Mutations in a minibinder against ribosomal protein bS16

The target was small ribosomal subunit protein bS16.

Target sequence: MAAKIRLQRHGSKKRPFYFIVVADARSPRDGKFIQKLGTYNPLTIPATIELDRQKALEWLNKGATPTDTVRRILSFKGVLYLKHLLRGVKLGLFDEAAAMQKFTAWSAEHDEQIKKRTAKAIEERKAKRRVASAAPRRAAAPREESAPNATAEGNSE

Starting binder sequence: SVEEMKEVVKEMIELVKDFKKRLVAFLKEAIKEIEKYEKNGGSEENDKEDIRWLVGLFIEYLPQKKEEFKKLLKKLKKLLN

Here is the predicted structure of the unmutated complex.
Amino acid sequence: MAAKIRLQRHGSKKRPFYFIVVADARSPRDGKFIQKLGTYNPLTIPATIELDRQKALEWLNKGATPTDTVRRILSFKGVLYLKHLLRGVKLGLFDEAAAMQKFTAWSAEHDEQIKKRTAKAIEERKAKRRVASAAPRRAAAPREESAPNATAEGNSE
Amino acid sequence: SVEEMKEVVKEMIELVKDFKKRLVAFLKEAIKEIEKYEKNGGSEENDKEDIRWLVGLFIEYLPQKKEEFKKLLKKLKKLLN
């Protein structure tokens, strides 16, 4: 079976919300899926990604192929790094304790980067709200860097 | 002492045996990943990324073992003085 890990669009026309799903490659993008791994909400600041990392890792190890966008999400959430570290343990290159130390260090640095992006995004949202109040324009979600850009162009109607 | 020198050499032997074991395991895994890439048409980005990560693991591992071996050689040299 050719399993894919991909985004499935939910939510309303102007408020996209995504399930992160494992589905048969032949299934329609927004149709039947095998398992839900999480959600991606691009409209929050920062964008919200909820992901069952263990199940995502299990599917990757079974050969499920993520789309480019999902691969970026998996990278952002540390699933790909964890896969890398666990392969190192399996090969005997370091033990599980060392792998967890490496992952903990990565997580701490990653959390600091998220804080910086969040502060920047909040500042930009304040600027946009001042512009919208003074001279309202056609609303477009100016979400550019908080998460993989799955559908920003698709919502520009 | 001679006993200490023998113990250092035995330790070096065990380090080399372990390194050989890990190198063989890495090479077997590398072949498996390359065959997967070939089976998928030789252009799948996910497969290339998997190979890059695997190679990166061993590139990082090699210097650590080289340093361990060097330390044991230096210890043996010191015992000869």
């Amino acid at each position: 079976m050719a399993a894919k890990i991909r985004l499935q669009r939910h939510g309303s026309k102007k408020r996209p919300f995504y399930f992160i799903v494992v589905a048969d490659a032949r299934s329609p993008r927004d149709g039947k899926f095998i398992q839900k791994l999480g959600t991606y909400n691009p409209l929050t600041i920062p964008a919200t990604i909820e992901l069952d990392r263990q199940k995502a890792l299990e599917w990757l190890n079974k050969g499920a192929t993520p789309t480019d966008t999902v691969r970026r999400i998996l990278s952002f959430k540390g699933v790909l790094y964890l896969k890398h570290l666990l392969r190192g343990v399996k090969l005997g290159l370091f033990d599980e304790a060392a792998a967890m130390q490496k992952f903990t260090a990565w997580s701490a640095e990653h959390d600091e980067q998220i804080k910086k992006r969040t502060a920047k995004a909040i500042e930009e949202r304040k600027a946009k709200r001042r512009v919208a109040s003074a001279a309202p324009r056609r609303a477009a979600a100016p979400r550019e860097e908080s998460a993989p850009n799955a559908t920003a162009e698709g919502n520009s109607e | 002492s001679v006993e200490e020198m023998k113990e250092v050499v035995k330790e070096m032997i065990e380090l080399v045996k372990d390194f050989k074991k890990r190198l063989v395991a890495f090479l077997k895994e590398a072949i498996k990943e390359i065959e997967k890439y070939e089976k998928n048409g030789g252009s799948e980005e996910n497969d290339k990324e998997d190979i890059r990560w695997l190679v990166g693991l061993f590139i990082e591992y090699l210097p650590q073992k080289k340093e361990e071996f060097k330390k044991l050689l230096k210890k043996l040299k010191k015992l000869l003085n």

All structures and binding effects described here were predicted by computation, and none was measured in an experiment.

1. The first mutation was N46Y, in helix 2 of the binder, where the asparagine lay against target P66 and hydrogen-bonded to its backbone and to target R71. N46Y was predicted to be a wash, and the starting design remained the incumbent. The tyrosine rested against target L60, P66 and R71 without those hydrogen bonds, so added nonpolar contact may have roughly offset lost polar contact.

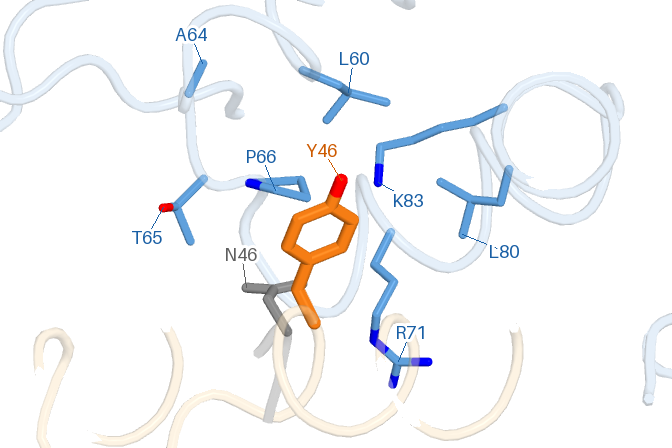
N46Y near target L60, P66 and R71, with the old side chain in gray, the new one in orange and target residues in blue. These views use one predicted model apiece and draw its polar contacts as dashes; some don't hold up in repeat predictions, and the text doesn't count them.

2. N46D replaced the same asparagine, beside target P66 and R71, with an acid of similar size. Carrying N46D, the binder was predicted to bind worse than the incumbent. The aspartate formed a salt bridge with R71 but let go of P66. A carboxylate cannot donate a hydrogen bond to a backbone carbonyl, and the ion pair apparently did not compensate.

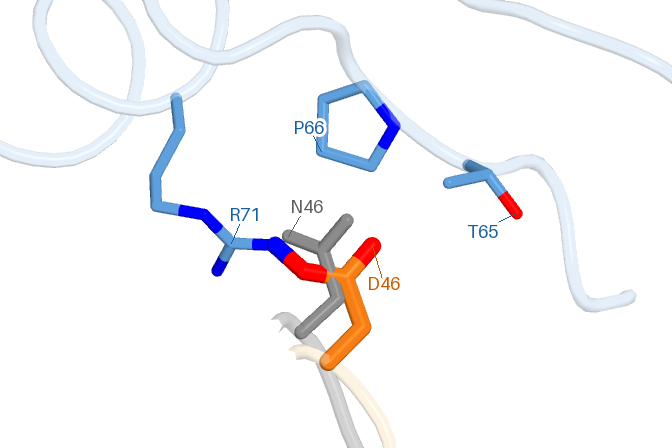
N46D beside target T65, P66 and R71.

3. This round paired E29Q in helix 1 with L57M in helix 2. E29 only grazed target L91, whereas L57 sat against target H84, R87, G88 and F94. Following these mutations, the modelled complex showed improved binding, and the variant became the incumbent. Q29 stayed peripheral, while M57 kept the leucine's partners except R87. Flexible methionine may have fitted this surface more comfortably, but neither mutation was tested alone.

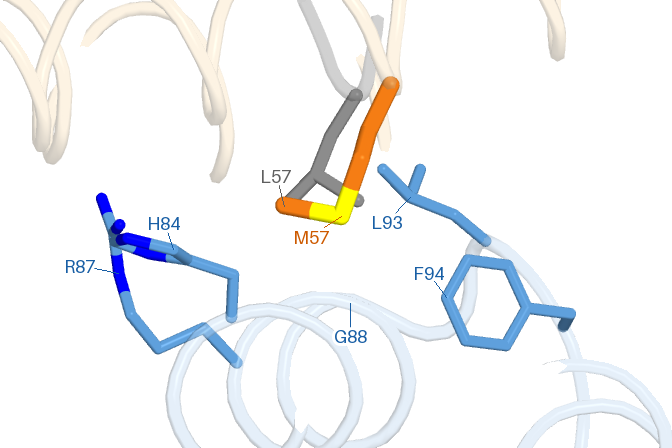
L57M among target H84, R87, G88 and F94.

4. A25D and E45W altered residues at the margin of the interface, A25 brushing target L91 and E45 brushing target R71. The pair was predicted to be a large setback and was dropped. The variant could not be placed reliably on the target. Either a charge beside leucine or an indole replacing an acid near arginine could have been responsible.

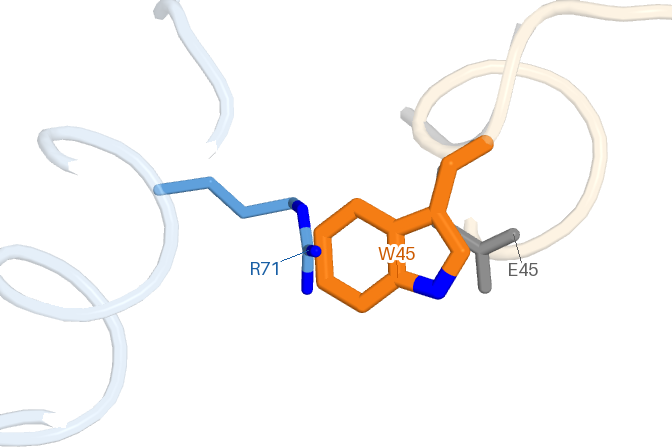
E45W near target R71, with the variant laid onto the incumbent's pose.

5. E33D was combined with a return to N46Y. Binder E33 formed a salt bridge with target R87, and N46 lay against target P66, hydrogen-bonded to its backbone. Carrying both mutations, the binder was expected to bind better than the incumbent, which it replaced. D33 kept the bridge, and Y46 met target L60, P66 and R71 while hydrogen-bonding to K83. Binder E49 and D50 gained salt bridges to target R71 and R87, respectively. Since N46Y alone had been neutral in round 1, the gain may have come from E33D, from the combination or from the altered background.

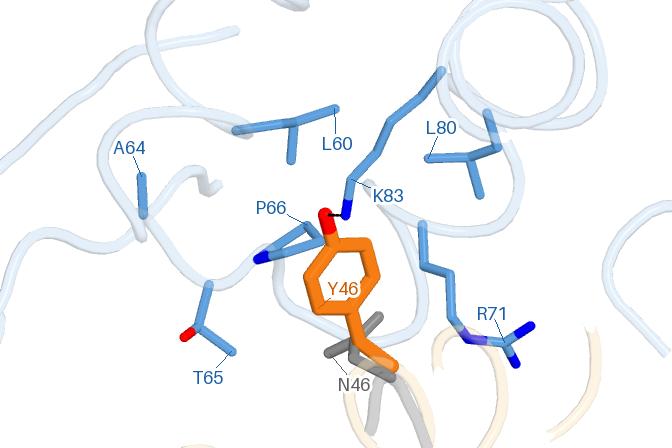
N46Y among target L60, P66, R71 and K83.

6. Y46D exchanged the tyrosine touching target L60, P66, R71 and K83 for aspartate. Following Y46D, the complex showed impaired binding in the prediction, so tyrosine stayed. D46 scarcely reached P66 and R71, and binder E49 lost its salt bridge to R71. As in round 2, a short acid seemed poorly suited to a patch offering leucine and proline surfaces.

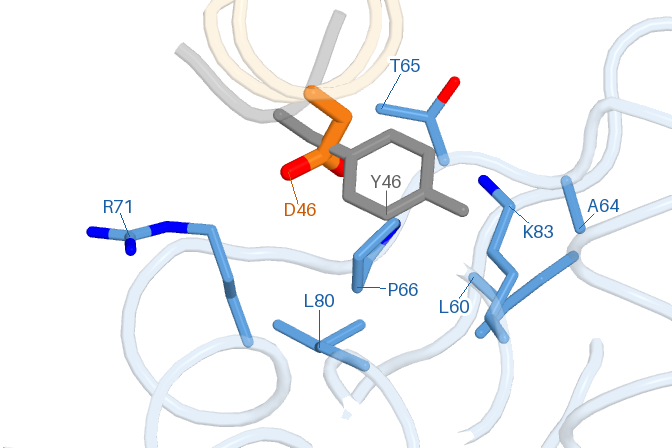
Y46D with target L60, P66, R71 and K83.

7. F26L and E49K came next. F26 made only glancing contact with target L91, while E49 lay along target R71 in a salt bridge. The two were predicted to be a major setback and were discarded. L26 touched target L93, and K49 left R71 for a hydrogen bond to target S75. Among other shifts, binder Y46 lost target P66 and binder F58 lost target L93. Charge reversal beside arginine was a plausible cause, although removing the phenyl ring could also have disturbed the binder's packing.

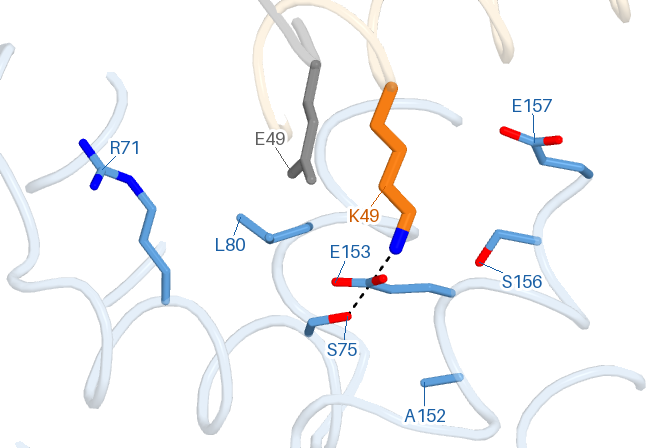
E49K near target R71, S75 and L80.

8. D50N neutralized a helix 2 aspartate that formed salt bridges with target K83 and R87. Carrying D50N, the binder was computed to bind better than the incumbent and took its place. N50 hydrogen-bonded to K83, binder Y46 gave up its own bond to that lysine, and binder K36 gained one to the backbone of target G63. Stripping water from a carboxylate is costly, and the amide may have provided a polar contact at a lower price.

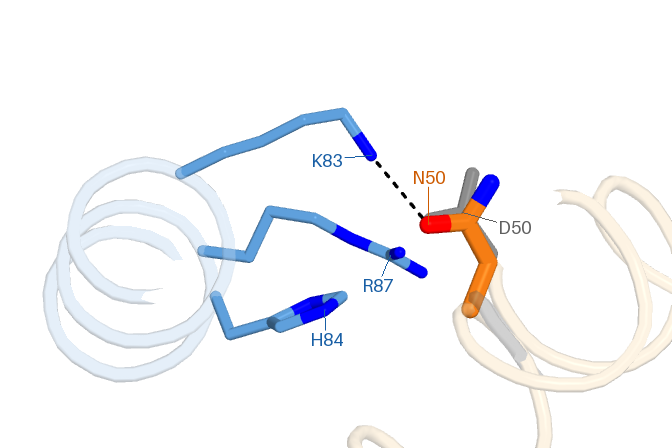
D50N facing target K83, H84 and R87.

9. N50E and L54M changed the asparagine bonded to target K83 and a leucine that lightly touched target R87 and L91. Following these mutations, predicted binding was severely impaired, and the incumbent stood. No dependable bound arrangement emerged, so contacts could not show whether the restored charge or the methionine mattered more.

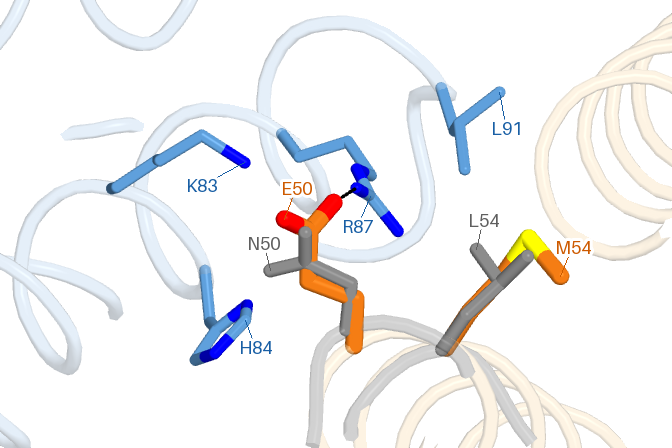
N50E and L54M with target K83, H84, R87 and L91.

10. L54M was tried again, now with L62R. L54 skirted target R87 and L91, and L62 had no lasting contact with the target. This combination was predicted to be a large setback and was not kept. M54 settled against L91, R62 made no stable contact, and binder E44 gained a salt bridge to target K4. These contacts did not explain the loss; one or both leucines may have supported the binder's own fold.

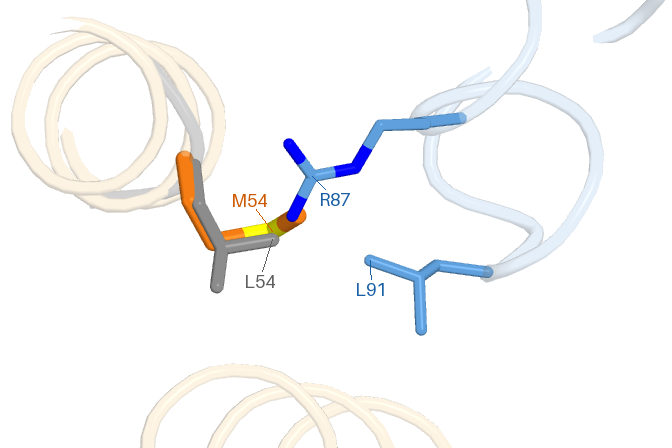
L54M beside target R87 and L91.

11. E44N altered a binder loop residue that only skimmed target K4 and P66. Carrying E44N, the binder was predicted to bind far worse than the incumbent, and the glutamate was retained. The variant's position on the target was uncertain. Such faint contacts hardly accounted for the effect, though longer-range attraction to K4 or the shape of the loop might have contributed.

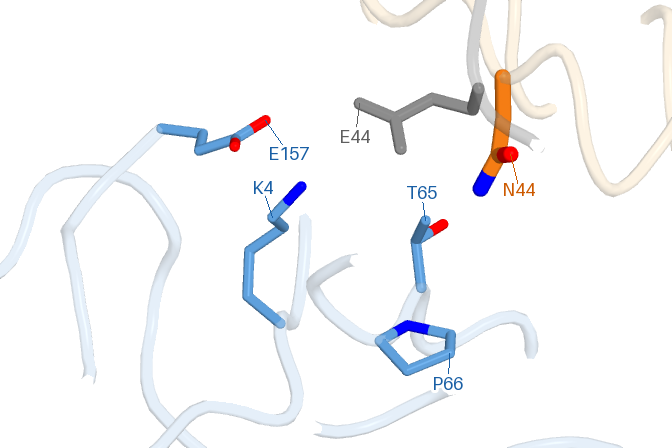
E44N near target K4, T65 and P66, with the variant superimposed on the incumbent's pose.

12. N50E was paired with I59M. N50 hydrogen-bonded to target K83, while I59 had no regular partner on the target. Following the two mutations, the modelled complex showed impaired binding, and neither was adopted. Yet E50 formed salt bridges with target K83 and R87 and a hydrogen bond to H84. Together with round 8, this suggested that an acid at position 50 cost more than its ion pairs returned, although I59M could not be excluded.

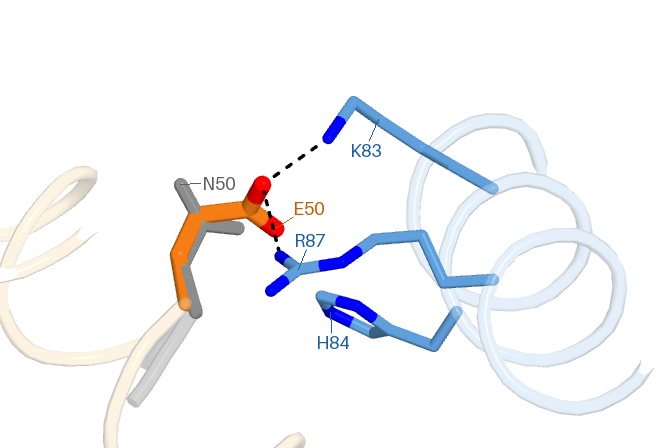
N50E facing target K83, H84 and R87.

13. K36Y and L54Y put a tyrosine in each helix. K36 had hydrogen-bonded to the backbone of target G63, and L54 had brushed target R87 and L91. The pair was computed to be a severe setback and was set aside. No trustworthy complex was obtained, leaving loss of the lysine's bond and crowding by either ring as conjectures.

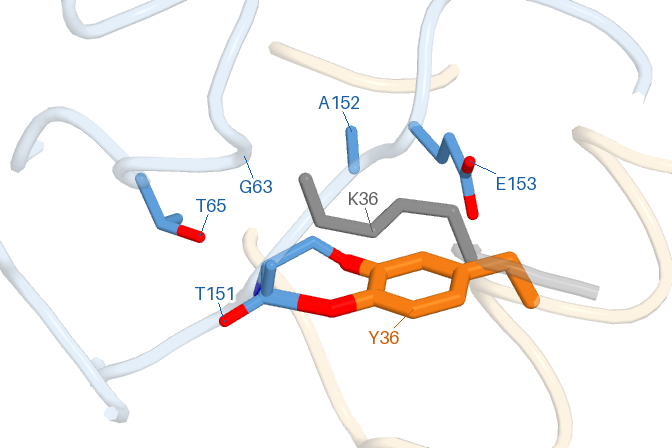
K36Y near target G63 and T65.

14. N40P and L54R replaced a helix 1 asparagine hydrogen-bonded to target T65 and the leucine bordering target R87 and L91. Carrying both, the binder was expected to bind much worse than the incumbent, which stayed. Its binding mode could not be assigned with confidence. Proline lacks the side-chain amide and can distort a helix, while R54 might have repelled R87; either could have contributed.

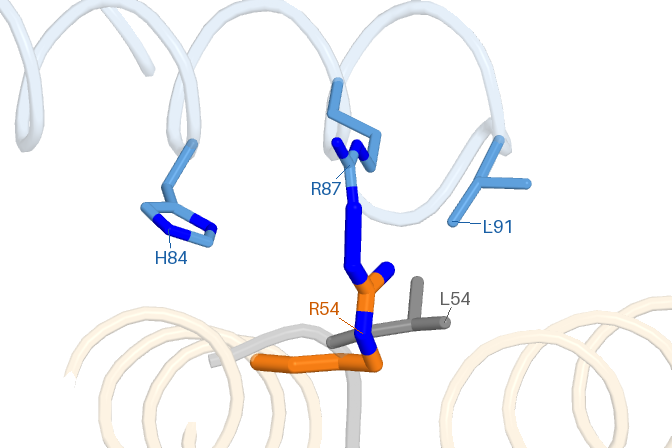
L54R near target H84, R87 and L91.

15. K36S and W53M shrank the lysine bonded to target G63 and the tryptophan lying against target Y81 and H84. Following these mutations, the complex showed greatly impaired binding in the prediction, and both were rejected. S36 no longer held the target, and M53 kept H84 but lost Y81. Lysine's reach, the indole's broad face or both had probably been important.

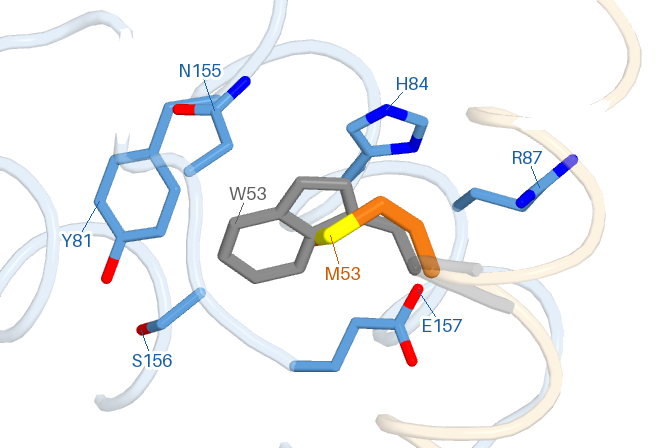
W53M beside target Y81, H84 and R87.

16. A25L enlarged a helix 1 alanine in slight contact with target L91. The mutation was predicted to be a wash, so the incumbent was unchanged. Leucine still only grazed L91, which suggested that its extra nonpolar surface went largely unused.

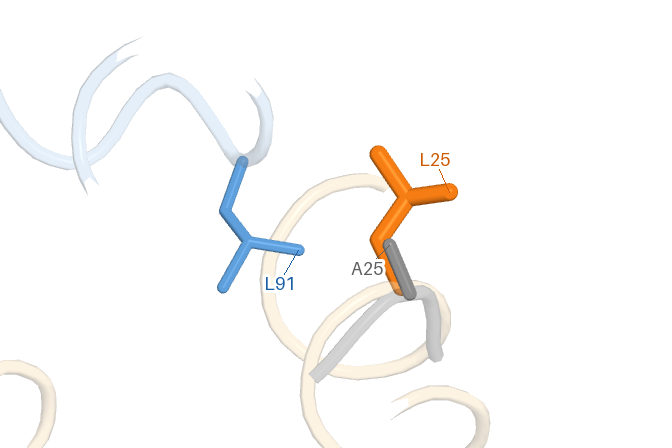
A25L beside target L91.

17. Y46W enlarged the ring that rested against target L60, P66, R71 and L80. Carrying Y46W, the binder was predicted to bind far worse than the incumbent. Tryptophan kept those partners and also reached target K83 and H84. However, binder K36 and N50 lost their hydrogen bonds to target G63 and K83, and binder E49 no longer lay along R71. The bulkier ring probably made room for itself at the expense of other contacts.

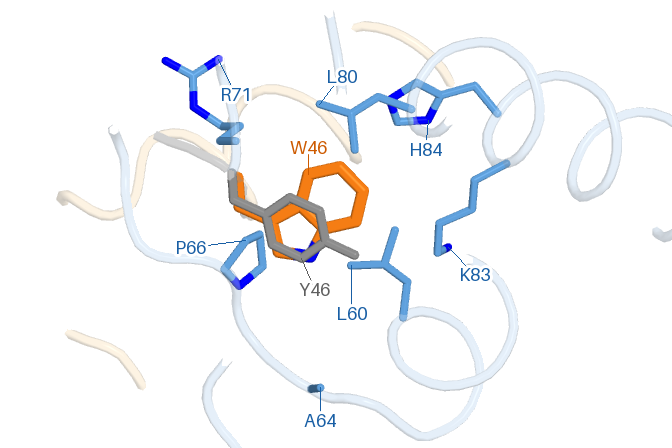
Y46W among target L60, P66, R71, L80, K83 and H84.

The best design overall came from round 8. It carried E29Q, E33D, N46Y, D50N and L57M, had a confidently modelled interface, and was predicted to bind far better than the starting design.

Final binder sequence: SVEEMKEVVKEMIELVKDFKKRLVAFLKQAIKDIEKYEKNGGSEEYDKENIRWLVGMFIEYLPQKKEEFKKLLKKLKKLLN

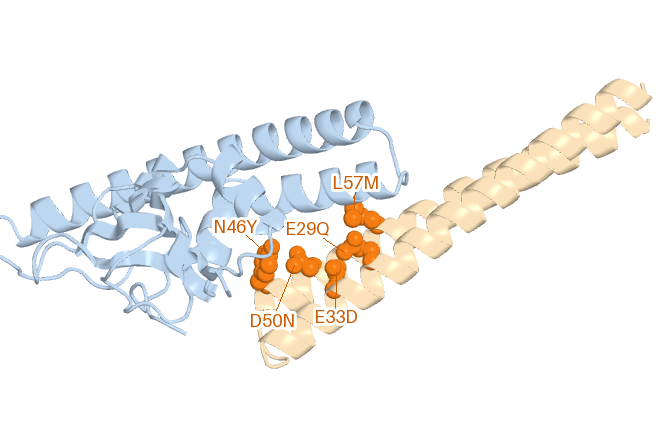
The final complex, with the target in pale blue, the binder in pale orange and side chains that differ from the start as orange spheres.

The predictions favored a binder whose helix 2 supplied most of the packing. Tyrosine at position 46 covered target L60, P66, R71 and L80, where aspartate seemed to offer too little and tryptophan too much. Binder W53 lay against target Y81 and H84, M57 against target H84, G88 and F94, and F58 and Y61 against target L93. The separate worth of these last four side chains was not established.

Around them, the favored design placed charge selectively. Acids at binder positions 33 and 49 paired with target R87 and R71, and glutamate was strongly preferred to asparagine at loop position 44. At position 50, by contrast, a neutral amide bonded to target K83 was preferred despite the basic surroundings. Helix 1 added hydrogen bonds from R22 to the backbone of target L91 and G92, from K36 to that of target G63, and from N40 to target T65.

The predictions argued against aspartate or tryptophan at binder position 46 and an acid at 50. On the weaker evidence of paired mutations, they also discouraged reversing the charge at 49, shrinking K36 and W53, combining A25D with E45W, and replacing L54, which was changed only in variants that fared far worse. Added salt bridges or wider contact did not by themselves improve predicted binding; this target appeared to favor side chains that fitted without displacing their neighbors.